The starting design is a 63-residue minibinder of two helices, directed against a GIY-YIG nuclease family protein. All structures here are computed, so every effect on binding is a prediction.

Target sequence: MNNFVEITSRIGRMYQDFLISGKGSGDIIEEIDKLSAELRRNGCVNSIFFETLLKQGFMFDMINYNKVAPSASQKSYVYVLHAEDSGLTKIGFSRRVNKRISEISRMSGGKLNLIAKIPADRELETKLHQKYYNYRSHGEWFSLNRCHLKELKEMPGNELK

Starting design: SKELLEEEKKGVKKFKQYLMDGLQERYDNTTSEEEKKMAIMSAKKLRKQLKLFIKFIEEQIEQ

Backbone model:
């Protein structure tokens, strides 16, 4: 089975998380090394070139990210949105929840209700995605019932409660 | 093989999508003008490099 797209999607997501939060820089280097080994096992022709490009790009971004004095109080959130038109619930992660909601609203066109906004890192998003794994519809959207929404609304740290 | 090179191209395109989305979110979610400038710089550098890599893979497919 060819795992190339799955492997690159995983490293892409980890790199994306770094670009958003500044966390996980050591993890990305380790994943690039694993990616290179797995690509070679699968006969990837361009594995060394891709590895080099990733490492050079990551080093550039890490150096420039560390030069910027990030906001010391910069918070990130796990947020929970209920879409009235579909009945689906998104569990997502952002530093700018209101801006992210506006983007999602433009794409969907329907009414979105913010159920929860919890100061957290991405690990909470991952934990909640695992908790509700069996109710996933697609991507980060879940077919959650009223009891599930109540659980999320009542989570410790929810700023909307 | 051609099939493997097509999968490599697909993977690089997917990776590019994740990076561009992340840079857009960083740009949109910061009040720091320095962070905005750095997101633009990163986007320009990465887009150029990934485009060239995709083209290189496409040339290998055509050989």

On the binder's first helix, Glu8 hydrogen-bonds to the target loop at Val45 and Asn46, Phe15 rests among target Ile11, Tyr15, Phe50 and Leu54, and Tyr18 lies over target Gly12 and Arg13. The second helix runs from target Val68 past Phe60 to Phe49, Phe50 and Leu53, which receive binder Phe53. This design is the initial lead, and each step edits the current lead.

## Step 1: Positions 8 and 28

Engineered into the starting design, Glu8→Leu/Asp28→Arg is predicted to preserve binding. Leu8 gives up the hydrogen bonds to the target loop but packs against target Phe4 and Leu39, which may compensate. Arg28 brings a like charge near target Arg100. Neither edit is kept.

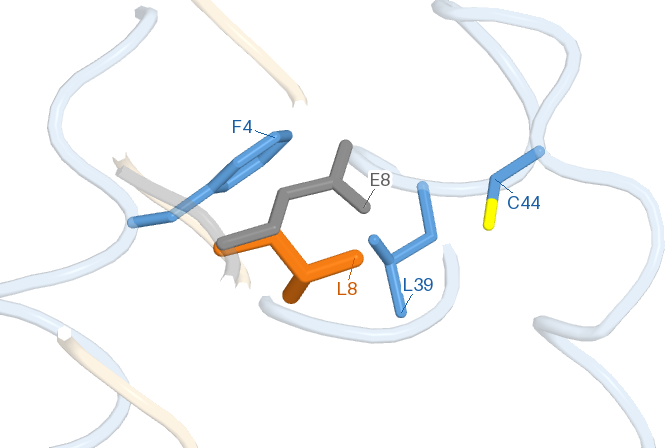
Glu8→Leu near target Phe4, Leu39 and Cys44, with the old binder overlaid on the new pose (old side chain gray, new orange, target residues blue). The close-ups each come from a single predicted structure, whose polar contacts are dashed; the text follows the consensus of the predictions, so the two can differ.

## Step 2: Positions 29 and 45

With Asn29→Ala/Lys45→Ile, the modeled binder holds the target about as tightly. Ala29 loses touch with target Arg96, suggesting a dispensable contact, while Ile45 lies against target Phe60 as lysine did. The lead is unchanged.

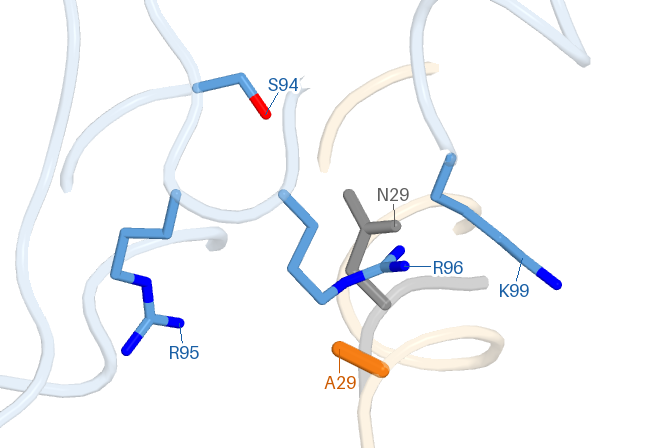
Asn29→Ala beside target Arg95, Arg96 and Lys99.

## Step 3: Positions 38 and 45

Met38→Tyr/Lys45→Leu is predicted to favor complex formation, and both edits are carried forward. The partners stay the same: target Asn64 and Val68 for position 38, and Phe60 for position 45. A broad ring and an uncharged, greasy side chain may cover these surfaces better, though their contributions cannot be separated.

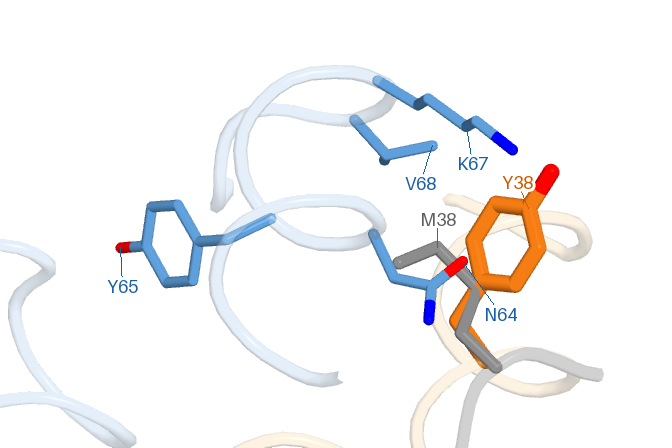
Met38→Tyr beside target Asn64, Lys67 and Val68.

## Step 4: Positions 18 and 53

The Tyr18→Ala/Phe53→Ile variant is expected to bind less tightly than the current lead and is dropped. Ala18 still touches target Gly12 but loses Ser9 and Arg13, while Ile53 no longer reaches target Asn46. Reduced coverage at either site could be responsible.

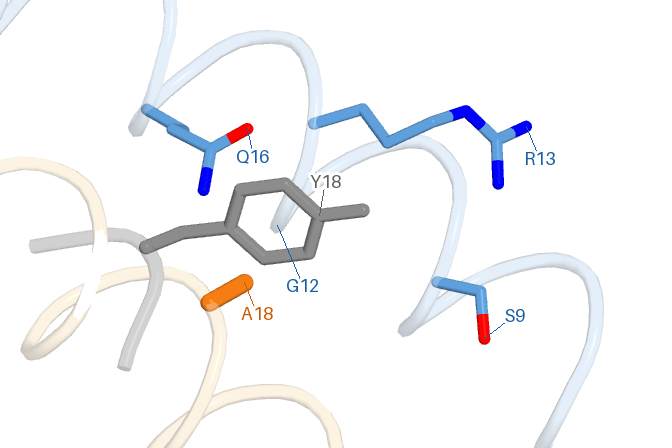
Tyr18→Ala over target Ser9, Gly12, Arg13 and Gln16.

## Step 5: Positions 7 and 8

Introduced into the current lead, Glu7→Asp/Glu8→Pro greatly loosens predicted binding and is discarded. Glu7 only grazed the target, whereas Glu8 bonded to its Val45 and Asn46. The variant cannot be placed reliably, so its contacts are unknown. Proline, lacking a backbone amide hydrogen, plausibly disrupts the first helix.

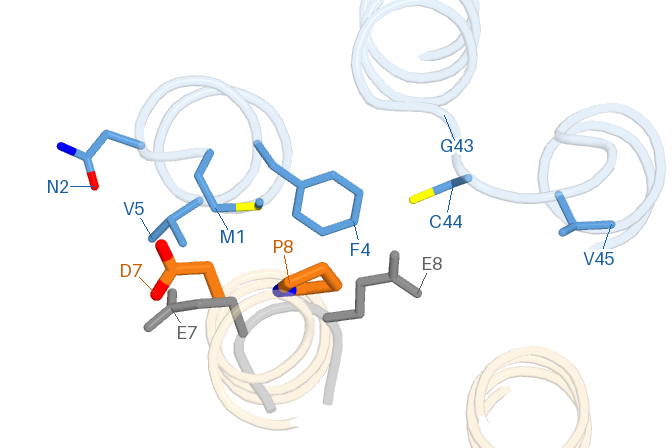
Glu7→Asp/Glu8→Pro near target Phe4, Val5, Cys44 and Val45.

## Step 6: Positions 31 and 46

With Thr31→Glu/Leu46→Lys, the binder is predicted to hold the target far more tightly, and this becomes the current lead. Loop position 31 has no lasting target contact before or after. Leu46 only brushed target Gly57 and Asp61, but Lys46 packs against target Tyr15 and forms a salt bridge with Asp61.

Lysine's long hydrocarbon stem and charged tip suit this pairing of ring and acid, making it the likelier contributor. Binder Asp28 also gains a salt bridge with target Lys99, and binder Arg26 a hydrogen bond to the target's Val68 backbone.

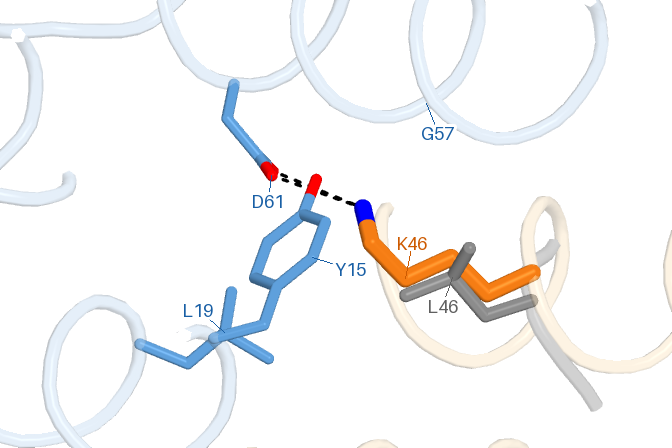
Leu46→Lys among target Tyr15, Leu19, Gly57 and Asp61.

## Step 7: Positions 8 and 23

Glu8→Arg/Leu23→Val strongly disfavors complex formation in the model and is set aside. Val23 retains its contact with target Leu19. Arg8 keeps target Phe4 but loses the loop from Cys44 to Asn46, and binder Leu5 leaves target Val45. Arginine probably can neither accept the loop's hydrogen bonds nor substitute compact nonpolar packing.

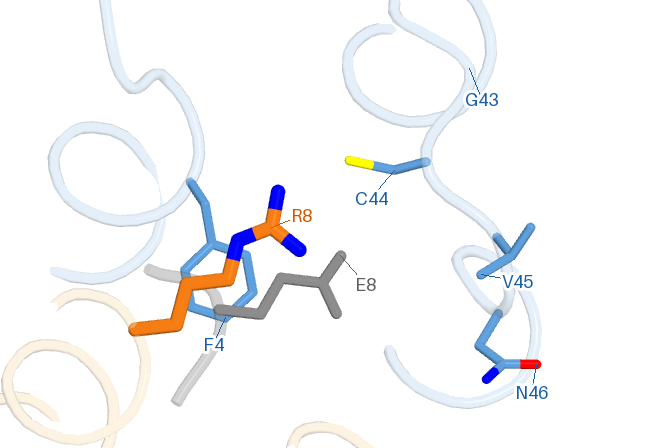
Glu8→Arg near target Phe4, Cys44, Val45 and Asn46.

## Step 8: Positions 30 and 38

The Thr30→Ile/Tyr38→Asn variant has much weaker predicted binding, so the lead stands. Ile30, previously a marginal loop position, gains contact with target Val68. Tyr38 spanned target Phe60, Asp61, Asn64, Lys67 and Val68 and hydrogen-bonded to Asp61, whereas Asn38 holds none of them. Asparagine is probably too short for this surface.

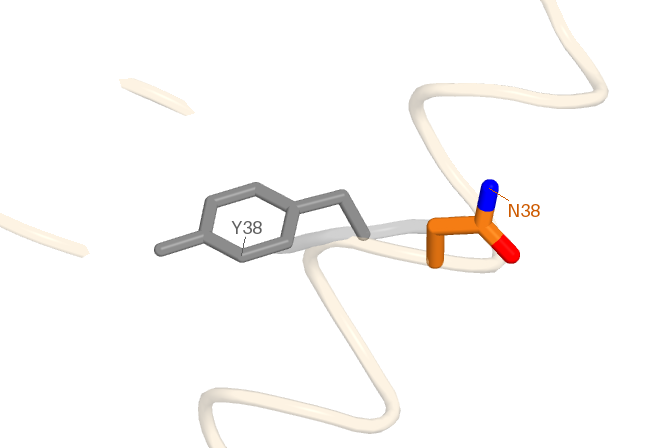
Tyr38→Asn, with the old binder overlaid on the new pose and no target residue near enough to draw.

## Step 9: Positions 18 and 56

Built into the current lead, Tyr18→Leu/Phe56→Arg is expected to preserve binding and is not retained. Leu18 loses tyrosine's hydrogen bond to target Arg13 but still covers Gly12 and Arg13, suggesting that a ring is unnecessary. Arg56 keeps target Phe49 and adds a hydrogen bond to Asn46.

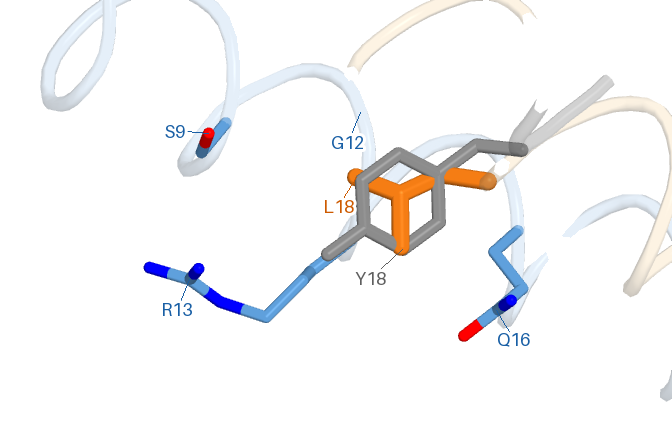
Tyr18→Leu over target Ser9, Gly12, Arg13 and Gln16.

## Step 10: Positions 18 and 29

With Tyr18→Glu/Asn29→Leu, the modeled binder holds the target far less tightly, and both edits are dropped. Glu18 packs only on target Gly12 and forms no salt bridge with Arg13, so it may put a charge where nonpolar cover is preferred. Leu29 keeps target Arg95 and trades a backbone hydrogen bond with Gln74 for packing.

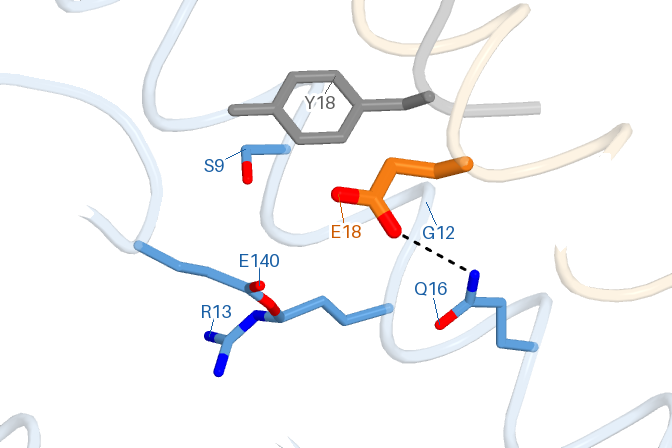
Tyr18→Glu near target Ser9, Gly12, Arg13 and Gln16.

## Step 11: Positions 45, 53 and 60

Leu45→Ala/Phe53→Tyr/Gln60→Asn is predicted to disfavor complex formation and is not kept. Tyr53 maintains the ring's contacts and adds a hydrogen bond to the target's Asn46 backbone. However, the shorter Ala45 and Asn60 lose target Phe60 and Asn46, respectively, and binder Glu8 parts from target Val45. These losses may outweigh the new bond.

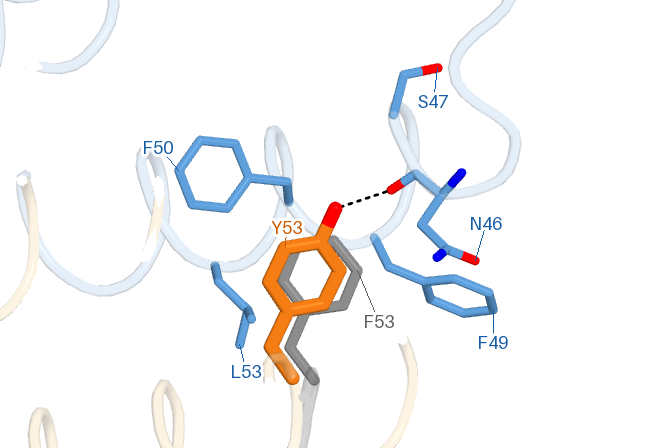
Phe53→Tyr among target Asn46, Phe49, Phe50 and Leu53.

## Step 12: Positions 7 and 41

The Glu7→Asp/Met41→Gln variant is expected to bind about as tightly as the current lead, which stays. Asp7 replaces packing on target Asn2 with a hydrogen bond, and Gln41 meets target Phe60 as methionine did. This tolerance points to proline as the problem in step 5.

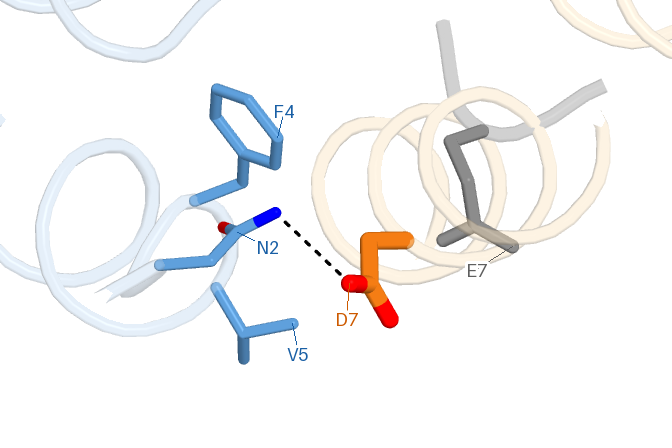
Glu7→Asp beside target Asn2, Phe4 and Val5.

## Step 13: Positions 4, 34 and 53

Added to the current lead, Leu4→Arg/Glu34→Met/Phe53→Ile loosens predicted binding and is discarded. From formerly marginal positions, Arg4 bonds to the target's Gly43 backbone and Met34 reaches target Val68. Ile53 again misses target Asn46. Its presence in both this step and step 4 suggests, without proving, that its branched shape fits poorly.

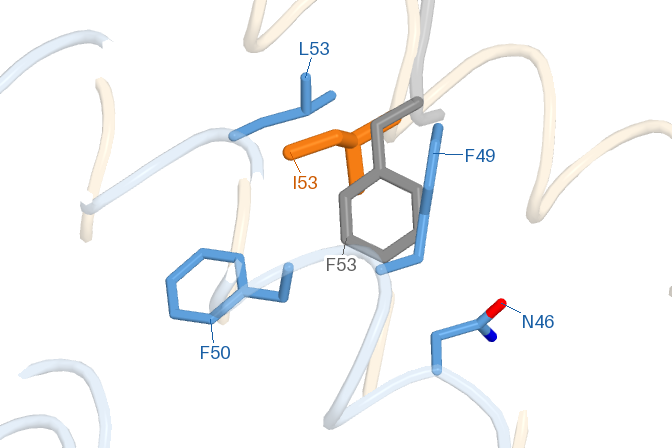
Phe53→Ile among target Asn46, Phe49, Phe50 and Leu53.

## Step 14: Positions 18, 49 and 53

With Tyr18→Leu/Gln49→Asn/Phe53→Leu, the binder is predicted to hold the target more tightly, and all three edits enter the lead. Leu18 covers target Ser9, Gly12 and Arg13, while Asn49 preserves glutamine's contact with target Leu53 and hydrogen bond to Gln56.

Unlike isoleucine, leucine at binder position 53 keeps all of phenylalanine's partners, including target Asn46. Binder Lys46 also engages target Gly57, and binder Phe56 reaches target Asn46. The second helix may seat more closely, but no single edit can be credited.

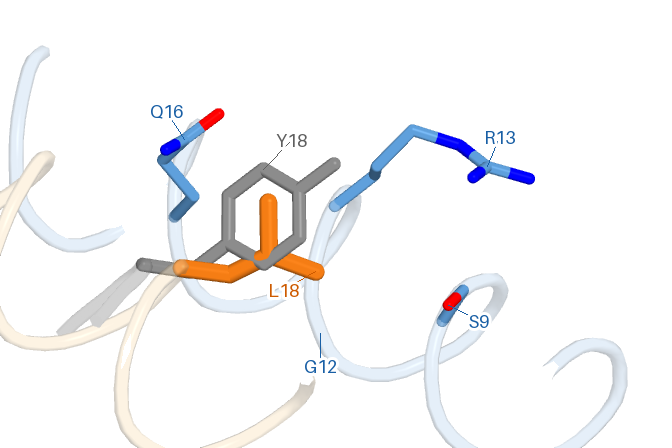
Tyr18→Leu against target Ser9, Gly12, Arg13 and Gln16.

## Step 15: Positions 35 and 41

Glu35→Met/Met41→Arg leaves modeled complex formation essentially unaffected and is not carried forward. Met35 turns a glancing contact into packing on target Tyr65 and Val68, and Arg41 keeps target Phe60 while bonding to Asn64. Binder Arg26 switches its hydrogen bond from target Val68 to Tyr65. Added contacts at this edge seem to offer little.

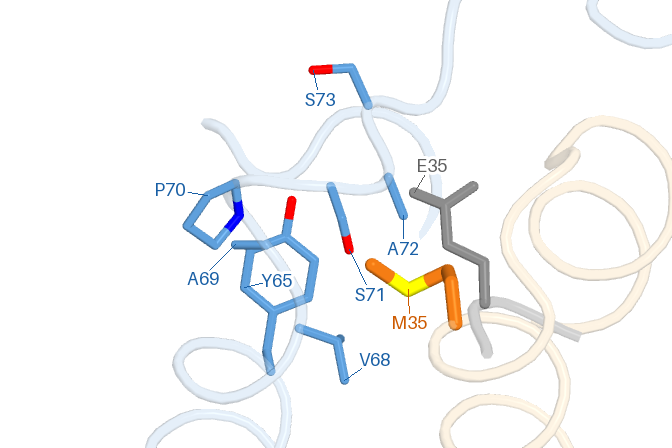
Glu35→Met near target Tyr65, Val68, Ala69 and Pro70.

## Step 16: Positions 8 and 23

The Glu8→Arg/Leu23→Val variant of the current lead has far weaker predicted binding and is dropped. As in step 7, Val23 keeps target Leu19, while Arg8 abandons the loop and binder Gly11 loses its backbone hydrogen bond to target Thr8. The intervening edits apparently cannot offset this disturbance of the first helix.

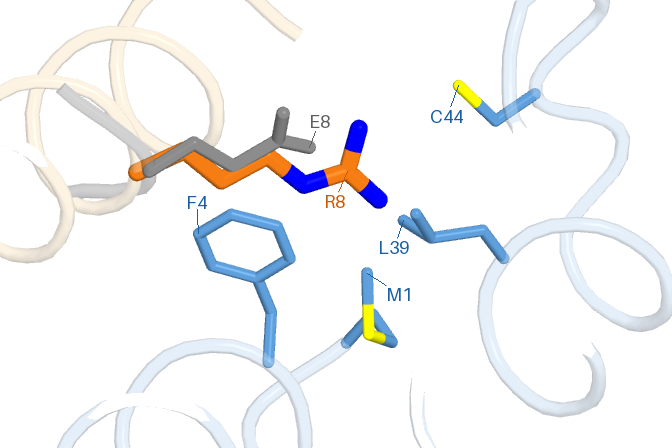
Glu8→Arg near target Phe4, Leu39 and Cys44, with the old binder overlaid on the new pose.

## Step 17: Positions 19, 49 and 60

Engineered into the current lead, Leu19→Arg/Asn49→Thr/Gln60→Asn is predicted to loosen binding sharply and is set aside. Arg19 keeps target Tyr15 and gains a salt bridge with Asp61, but loses target Leu19. Thr49 forfeits the hydrogen bond to target Gln56, while Asn60 retains the one to Asn46. Since binder Lys46 already pairs with Asp61, a second positive charge may crowd the site.

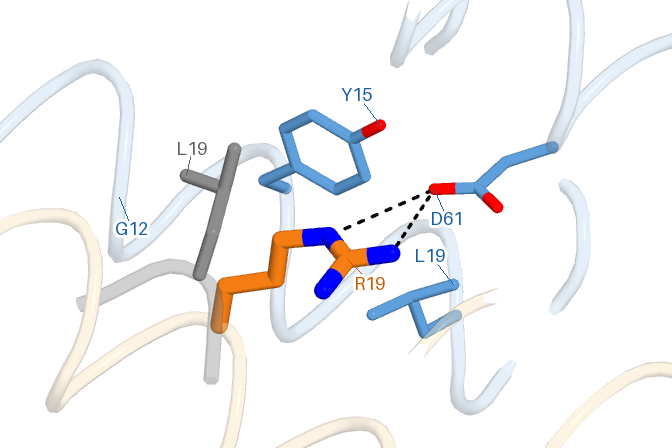
Leu19→Arg among target Gly12, Tyr15, Leu19 and Asp61.

## Step 18: Positions 8 and 45

With Glu8→Gln/Leu45→Ile, the modeled binder holds the target less tightly, so the lead stands. Ile45 still meets target Phe60. Gln8 keeps target Phe4 and a hydrogen bond to Asn46 but loses the bonds to the loop's backbone. A neutral amide probably accepts these less well than a carboxylate, although isoleucine may share the cost.

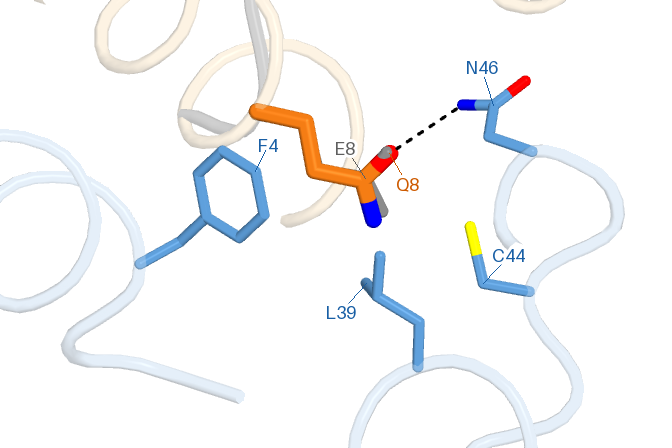
Glu8→Gln near target Phe4, Leu39, Cys44 and Asn46.

## Step 19: Positions 15, 25 and 42

Phe15→Tyr/Glu25→Arg/Ser42→Gly is predicted to disfavor complex formation strongly and is not kept. Binder Tyr15 keeps the same neighbors but brings a hydroxyl into a largely nonpolar pocket. Arg25 still touches target Ile20. Gly42 loses serine's hydrogen bond to target Asp61 and most of its contact with Phe60, and may destabilize the helix. Either the hydroxyl or the glycine could explain the decline.

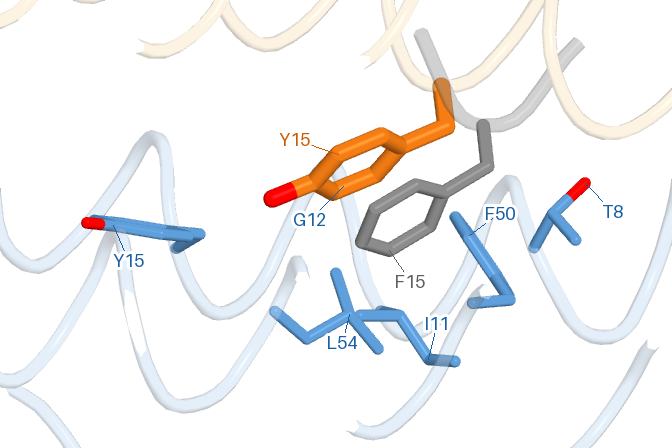
Phe15→Tyr among target Ile11, Gly12, Tyr15, Phe50 and Leu54.

## What the target asks of a binder

The best design is that of step 14, with a confidently modeled interface and predicted binding far stronger than at the start. It carries Tyr18→Leu/Thr31→Glu/Met38→Tyr/Gln49→Asn/Phe53→Leu together with Lys45→Leu/Leu46→Lys.

Final design: SKELLEEEKKGVKKFKQLLMDGLQERYDNTESEEEKKYAIMSAKLKRKNLKLLIKFIEEQIEQ

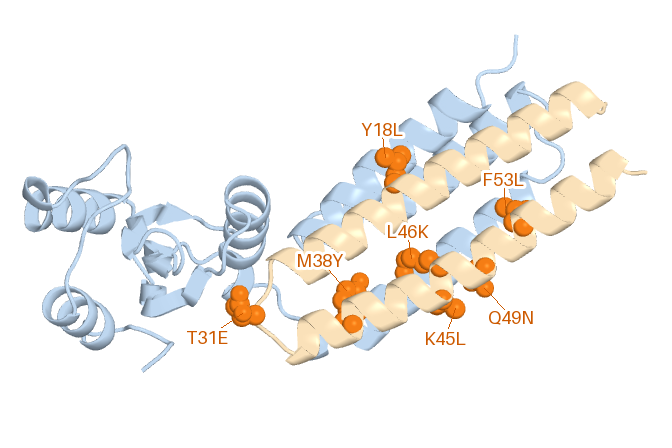
The final complex, with the target pale blue, the binder pale orange and side chains that differ from the start as orange spheres.

Because the edits came in groups, individual preferences remain inferences. On the binder's first helix, the predictions favor Glu8 for the target's Val45–Asn46 loop, though leucine is tolerated in the starting design. They also favor Phe15 in the nonpolar pocket, leucine or tyrosine at 18 over target Gly12 and Arg13, and leucine at 19.

On the second helix, they favor Tyr38, Ser42 and Lys46 around target Asp61, with Leu45 against target Phe60. Position 49 suits an amide that reaches target Gln56, and position 53 suits leucine or phenylalanine against target Phe49 and Phe50. Binder positions 7, 35 and 41 appear permissive.

The predictions argue against proline, arginine or glutamine at binder position 8, alanine or glutamate at 18, arginine at 19 and isoleucine at 53. They also discourage a hydroxyl on the ring at 15 and short replacements that leave the target's Phe60–Asp61 surface uncovered.